The surface this nanobody covers on its target, a MaoC-like domain-containing protein from Hyphomicrobiales, combines a stretch of strand with several loops and short helical segments. It offers hydrophobic side chains, notably phenylalanines and prolines, interspersed with polar groups and accessible backbone.

Target sequence: MSKRAYATGDVLFETTLLPTGRARVAQFSQATEDPNPIHVDDAFAARAGFKTVLQQGPMTTAQFARLLSDVVGAPALRVLDVTFTAPVYPEDSLTLRAEVTATSPRLACALSARKSDGTETARGIAELEVG

Starting nanobody: QVQLVESGGGLVQAGGSLRLSCAASRSNDMAYSVGWYRQAPGKQRELVADINMANITNYADSVKGRFTIARDNAKNTAYLQMNSLKPEDTAVYYCNAYFDMGEEETLWGQGTQVTVSS

All structures and binding outcomes here are computed predictions, not measurements. Residues are numbered sequentially along each chain, without an antibody scheme. Every swap is on the binder, and each round starts from the best design so far, the parent.

Round 1 tries Met30Leu in CDR1, where the methionine rests against target Phe84. The variant's predicted interaction loses strength against the parent. No reliable bound pose emerges, so one can only infer that branched leucine fits less well than flexible methionine.

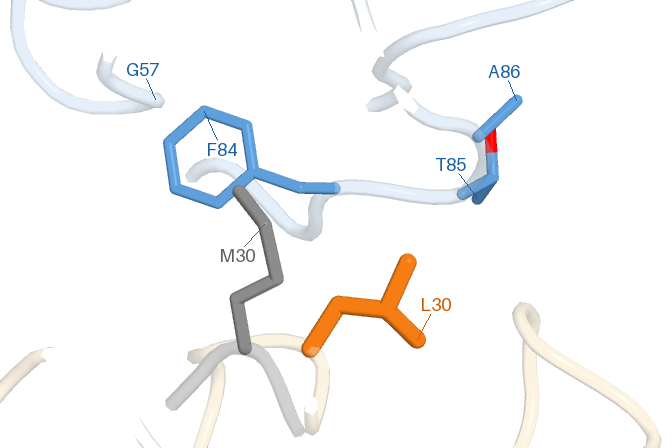
Met30Leu beside target Phe84, Thr85 and Ala86, with the old side chain gray, the new one orange and target residues blue. Here and below, any dashes link polar atoms that lie close in one sampled model; the text follows the consensus of the predictions, so the two can differ.

Round 2 is Glu104Ser, at a CDR3 glutamate lying against target Pro37 and Phe44. Predicted binding goes up, and the variant becomes the parent. Serine only grazes target Asn36 and Pro37, but the backbones of binder Phe99 and Asp100 now hydrogen-bond to target Asn36, and Asp100's also to His39. Binder Asp100 escapes the like charge of target Asp34, while binder Tyr98 releases Asn36 and Phe44. The smaller residue probably lets CDR3 settle differently.

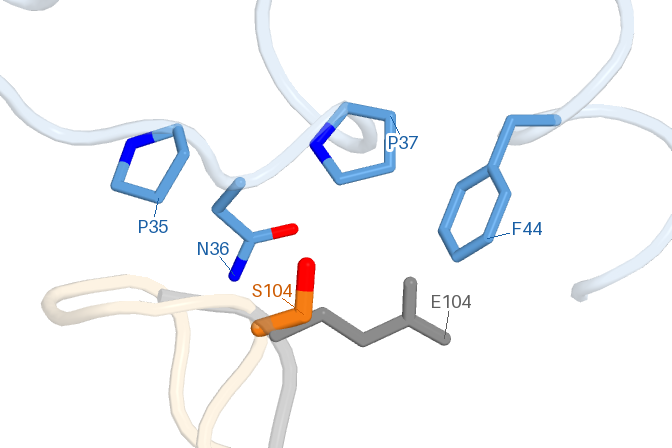
Glu104Ser with target Asn36, Pro37 and Phe44.

Round 3 makes Ser27Trp in CDR1, where serine just brushes target Val82. The computed outcome is strongly negative for binding. The variant has no dependable pose, and the parent's light contact does not explain so large a drop.

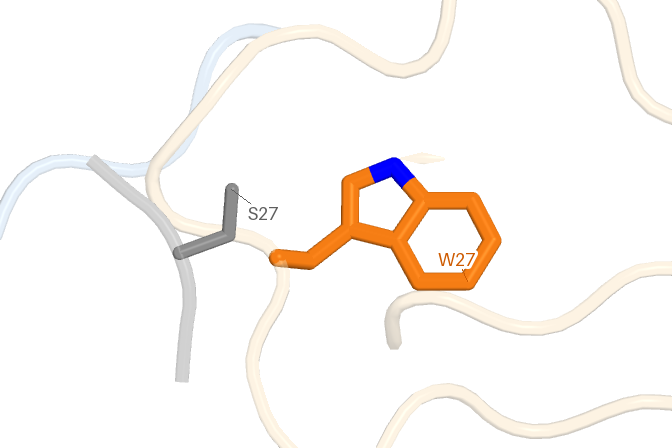
Ser27Trp, with no target residue near enough to draw.

Round 4 combines Asn28Tyr/Tyr32Phe/Met101Glu. In CDR1, Asn28 skims the target strand around Val82, and Tyr32 sits against target Ile38, Phe50 and Leu54. Met101 in CDR3 meets target Phe28, Asp34, Gln56 and Pro58. Per the model, the trio severely impairs recognition, leaving no trustworthy pose. A carboxylate beside target Asp34 could be repelled, but this round cannot separate the swaps.

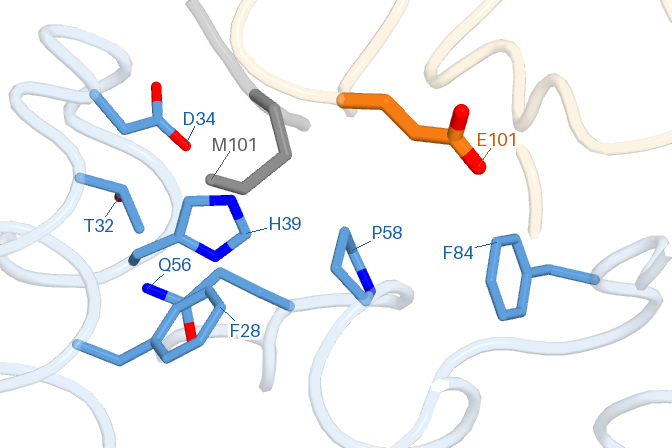
Met101Glu among target Phe28, Asp34, Gln56 and Pro58.

Round 5 tests Met30Leu/Asn52Gly/Met101Gly. Met30 now touches target Leu54 and Phe84, and Met101 sits as before. Asn52 in CDR2 hydrogen-bonds to the backbone of target Ala48 and leans on Phe50. The modelled interaction loses a great deal of strength against the parent. No convincing placement is found, plausibly because packing is disturbed in all three loops at once.

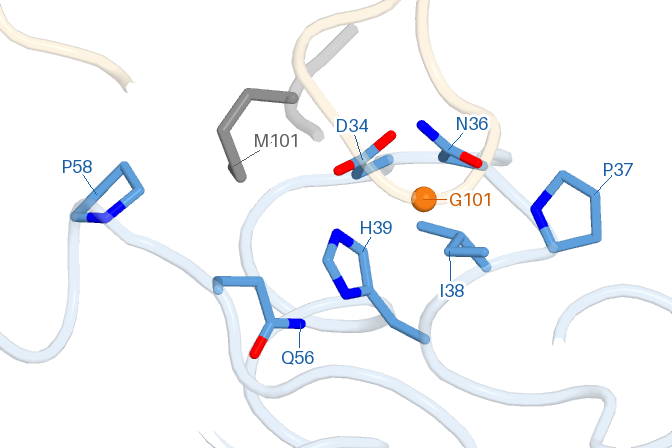
Met101Gly, overlaid on the parent's pose, near target Asp34, Gln56 and Pro58.

Round 6 isolates Tyr32Phe, removing the hydroxyl from the ring that contacts target Ile38, Phe50 and Leu54. Predicted binding is far down, with no reliable pose. The hydroxyl appears to matter, though the contacts leave the reason open: Tyr32 hydrogen-bonds to target His39 in the starting design, but not in this parent.

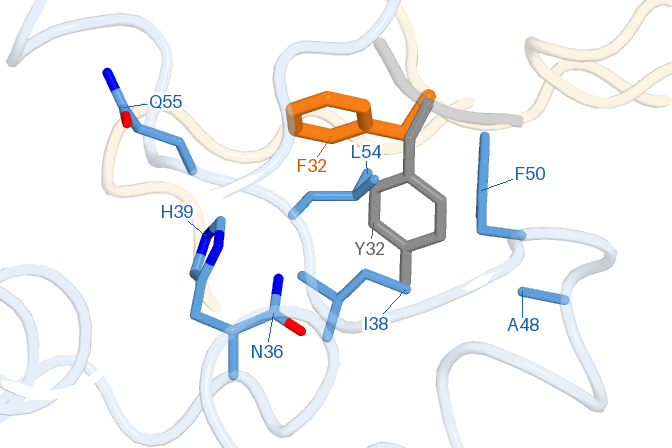
Tyr32Phe on the parent's pose, with target Ile38, His39, Phe50 and Leu54.

Round 7 tries Asn28Ser, where asparagine lightly touches target Leu80, Asp81, Val82 and Phe84. The computed result is negative for binding. The shorter serine no longer reaches Leu80, and binder Tyr32 replaces Asp100 in packing against target His39. These small shifts offer no clear cause.

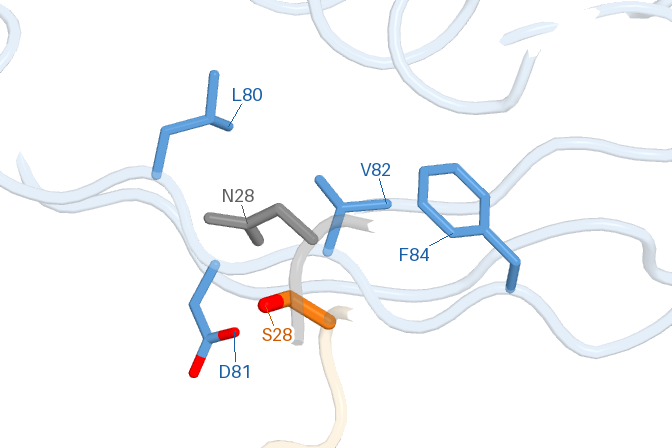
Asn28Ser beside target Leu80, Asp81, Val82 and Phe84.

Round 8 is Ile56Phe, at a CDR2 residue that scarcely reaches target Gly49. Per the model, the swap probably impairs recognition. The ring does settle on Gly49, but binder Gly102 loses its backbone hydrogen bond to target Asp34, which may outweigh the added contact.

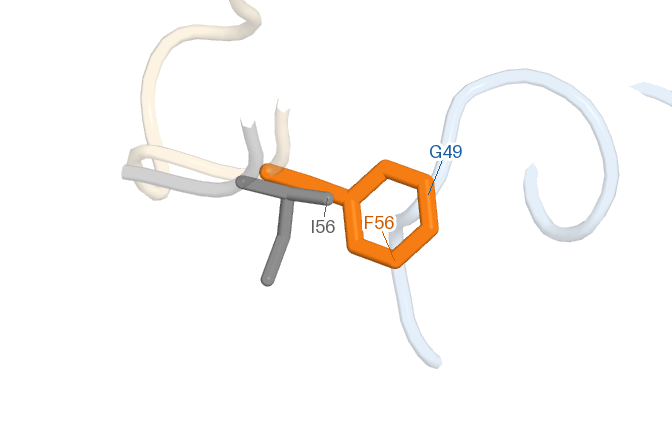
Ile56Phe next to target Gly49.

Round 9 makes Met53Ser in CDR2, where methionine nestles among target Phe50, Phe84, Thr85, Ala86 and Pro87. The predicted interaction is much weaker than the parent's and lacks a credible pose. Serine is presumably too small and polar to cover this largely hydrophobic patch.

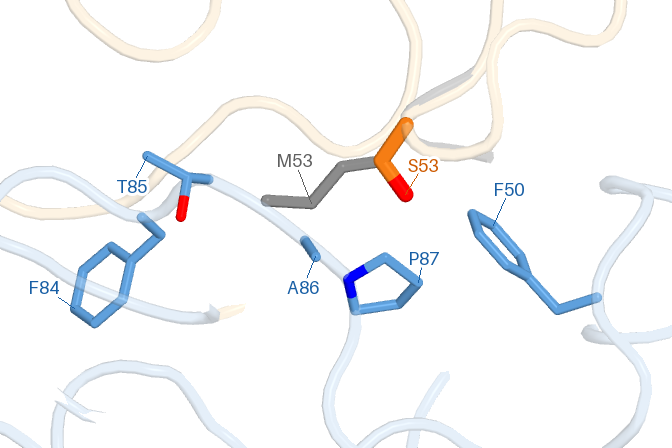
Met53Ser on the parent's pose, with target Phe50, Phe84 and Pro87.

Round 10 puts Met53Glu into the same patch. Modelled binding falls sharply, again without a dependable pose. Glutamate has roughly methionine's reach, so length alone seems insufficient, and burying a charge here is likely costly.

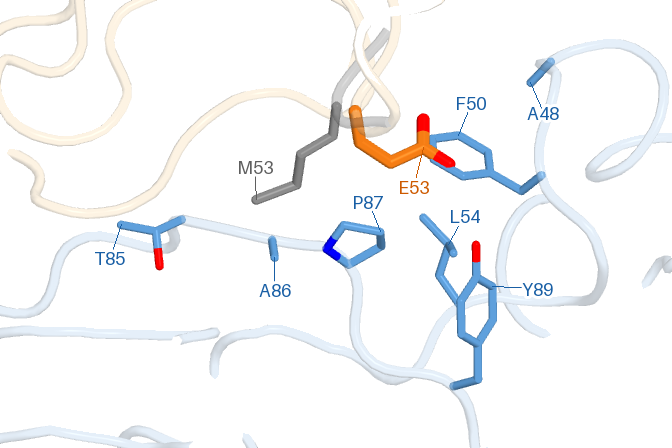
Met53Glu on the parent's pose, with target Phe50, Leu54 and Pro87.

Round 11 tests Met101Gly alone, deleting the side chain that meets target Phe28, Asp34, Gln56 and Pro58. The computed outcome is negative for binding. Glycine keeps only a faint touch on Asp34, and binder Asp100 loses its backbone bonds to target Asn36 and His39. Binder Tyr32 and Tyr98 regain their original hydrogen bonds, apparently without making up the difference.

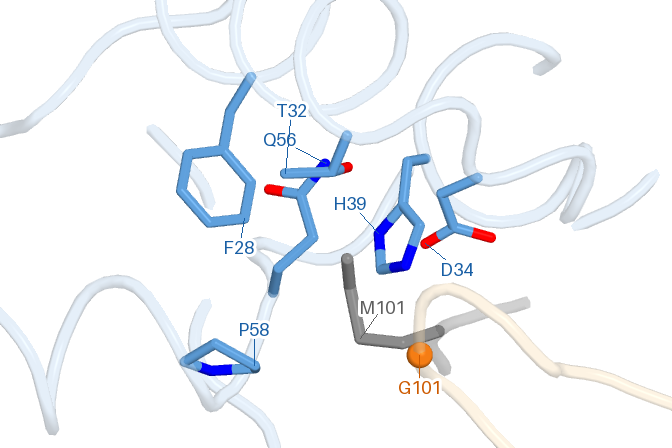
Met101Gly with target Phe28, Asp34, Gln56 and Pro58.

Round 12 replaces the same methionine with another hydrophobic residue, Met101Ile. Per the model, recognition probably suffers. Isoleucine finds no lasting contact, and the backbone bonds from binder Phe99 and Asp100 disappear, although binder Ala54 and Tyr98 gain contacts. Taken with glycine, this suggests the site needs a long, unbranched side chain.

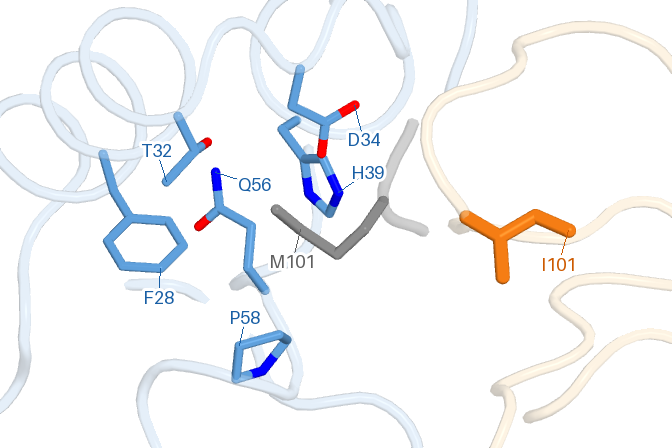
Met101Ile with target Phe28, Thr32, Gln56 and Pro58.

Round 13 tries Gly102Arg in CDR3, where the glycine backbone hydrogen-bonds to target Asp34. The predicted interaction loses much of its strength, and no reliable pose remains. Arginine could in principle pair with the aspartate, but the loop may need glycine's small size or backbone freedom.

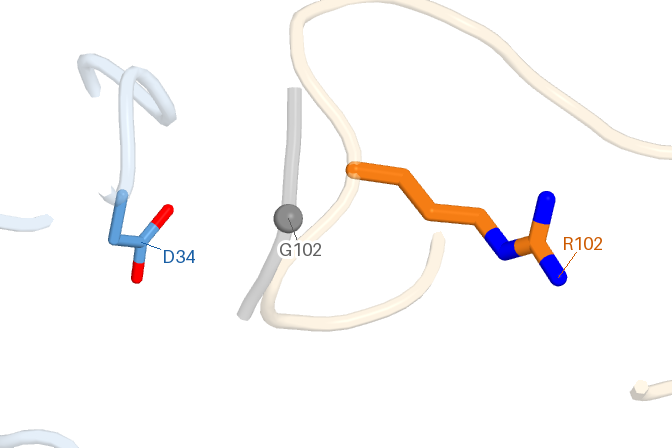
Gly102Arg beside target Asp34.

Round 14 is Glu103Pro, at a CDR3 glutamate resting on target Pro35. Predicted binding rises, and this becomes the parent, with Glu104Ser retained. Proline makes no persistent target contact, so contacts do not explain the gain. It may restrain the loop in a useful shape.

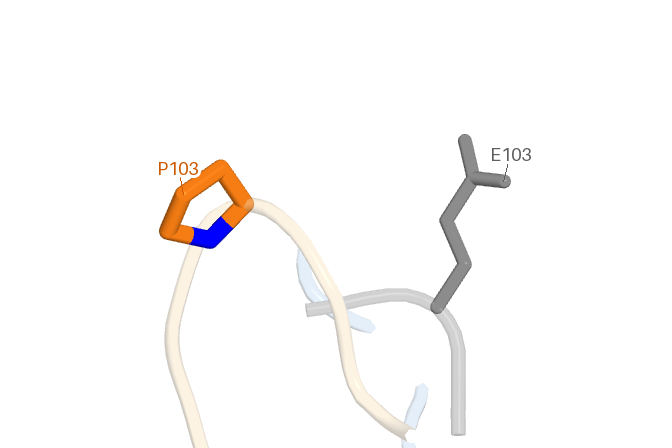
Glu103Pro, with the earlier binder overlaid on the variant's pose and no target residue near enough to draw.

Round 15 revisits Asn28Ser in this parent, where the asparagine hydrogen-bonds to the backbone of target Val82. The computed outcome is strongly negative for binding. Serine merely grazes the strand, and binder Tyr32 comes off target Phe50. Binder Asp100 trades packing on target His39 for a hydrogen bond, and binder Tyr98 bonds to Asn36. In this background, the swap may loosen CDR1.

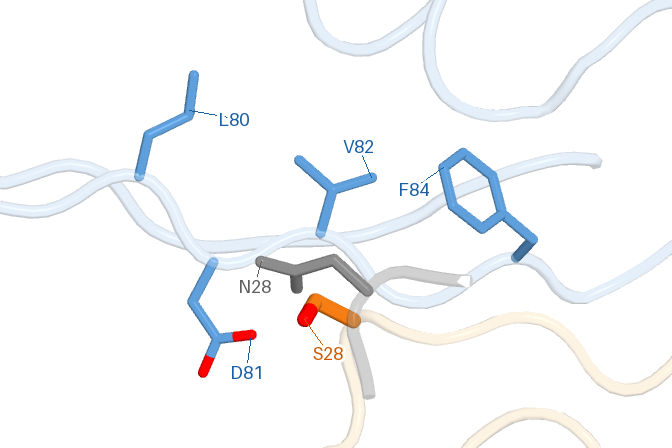
Asn28Ser with target Leu80, Asp81, Val82 and Phe84.

Round 16 makes Ala54Phe in CDR2, where the methyl group touches target Phe50. Per the model, recognition is probably badly impaired. No convincing pose is found, and a likely inference is that the ring has too little room.

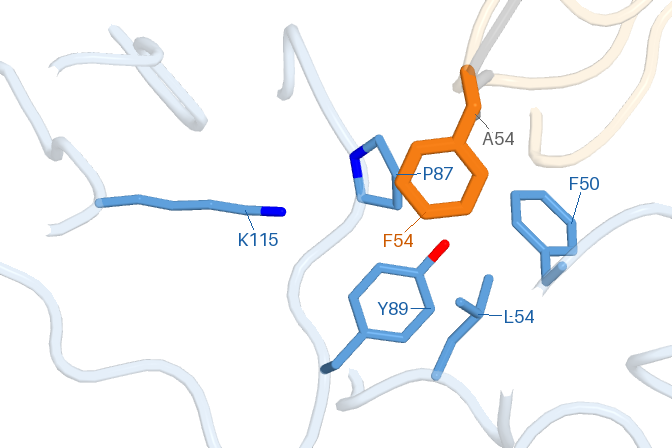
Ala54Phe on the parent's pose, near target Phe50, Pro87 and Tyr89.

Round 17 combines Met30Leu/Tyr32Leu/Met53Ile, at residues that together cover target Ile38, Phe50, Leu54 and Phe84 through Pro87. The modelled interaction weakens greatly against the parent. Binder Ile53 keeps all of methionine's partners, but Leu30 holds only target Phe84, Leu32 holds only target Ile38, and binder Met101 leaves target Phe28. Thinner hydrophobic coverage is a plausible cause, though no single swap can be blamed.

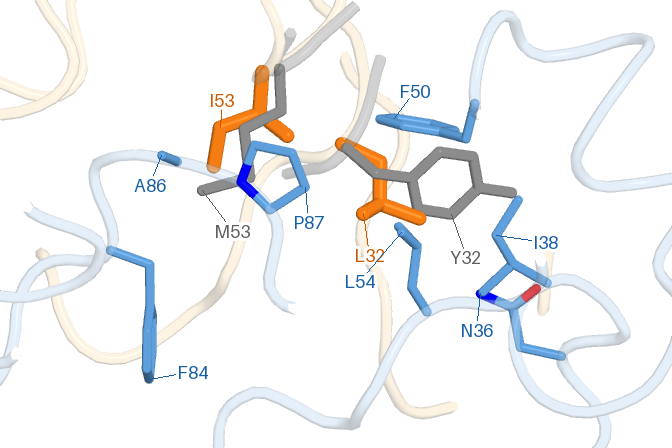
Met53Ile and Tyr32Leu with target Ile38, Phe50, Leu54 and Phe84.

Round 18 combines Asn28Ser/Ile56Lys/Tyr98Asn. Asn28 bonds to the backbone of target Val82, Ile56 brushes target Gly49, and Tyr98 in CDR3 has no stable partner. Predicted binding is up, and all three swaps are kept. Binder Lys56 lies against target Gly49, Ser28 grazes target Phe84, and Asn98 also lacks a stable partner. Since Asn28Ser alone hurts this parent, one or both companions seem to compensate, in a way the contacts do not reveal.

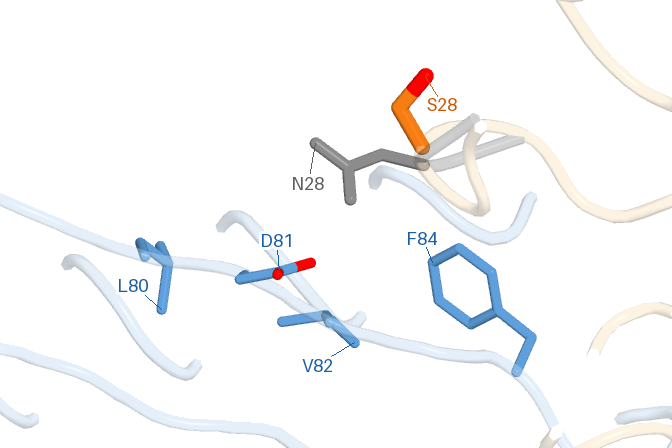
Asn28Ser near target Leu80, Asp81, Val82 and Phe84.

The best design overall carries Asn28Ser/Ile56Lys/Tyr98Asn/Glu103Pro/Glu104Ser. It is predicted to bind far better than the start, with moderate confidence in the modelled interface.

Its sequence: QVQLVESGGGLVQAGGSLRLSCAASRSSDMAYSVGWYRQAPGKQRELVADINMANKTNYADSVKGRFTIARDNAKNTAYLQMNSLKPEDTAVYYCNANFDMGPSETLWGQGTQVTVSS

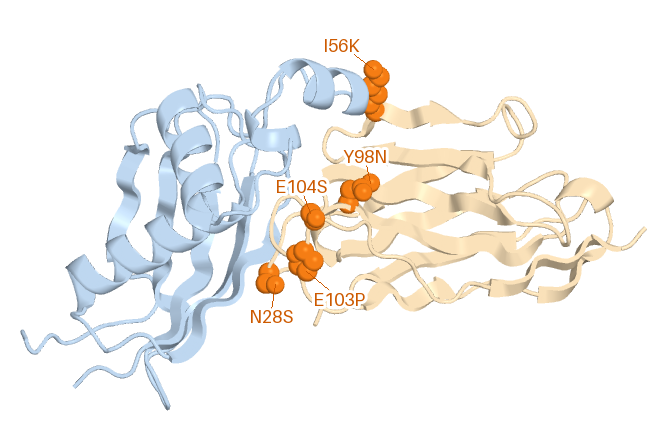
The whole final complex, with the target pale blue, the binder pale orange and side chains that differ from the start as orange spheres.

For this target, the predictions favor a hydrophobic core of specific shapes. Binder Met30 covers target Leu54 and Phe84, binder Met53 spans Phe50 and Phe84 through Pro87, and binder Met101 reaches Phe28, Thr32, Gln56 and Pro58. Flexible methionine beats every single swap tried at these sites. Binder Tyr32, hydroxyl included, is favored against target Ile38, Phe50 and Leu54.

Around that core, the favored hydrogen bonds mostly involve backbone. Binder Ser27, Asn52 and framework Asn73 engage the target's main chain at Val82, Ala48 and Gly49, and Thr85 respectively. The backbones of binder Phe99 and Asp100 engage target Asn36 and His39. CDR3 fares better with Pro103 and Ser104 than with glutamates, even though they touch the target less.

The predictions argue against bulky replacements for binder Ser27, Ala54 and Gly102, against small polar or acidic residues at binder position 53, and against shortening or branching Met101. They favor serine at binder position 28 only in the company of Lys56 and Asn98, so avoid carrying that swap over alone.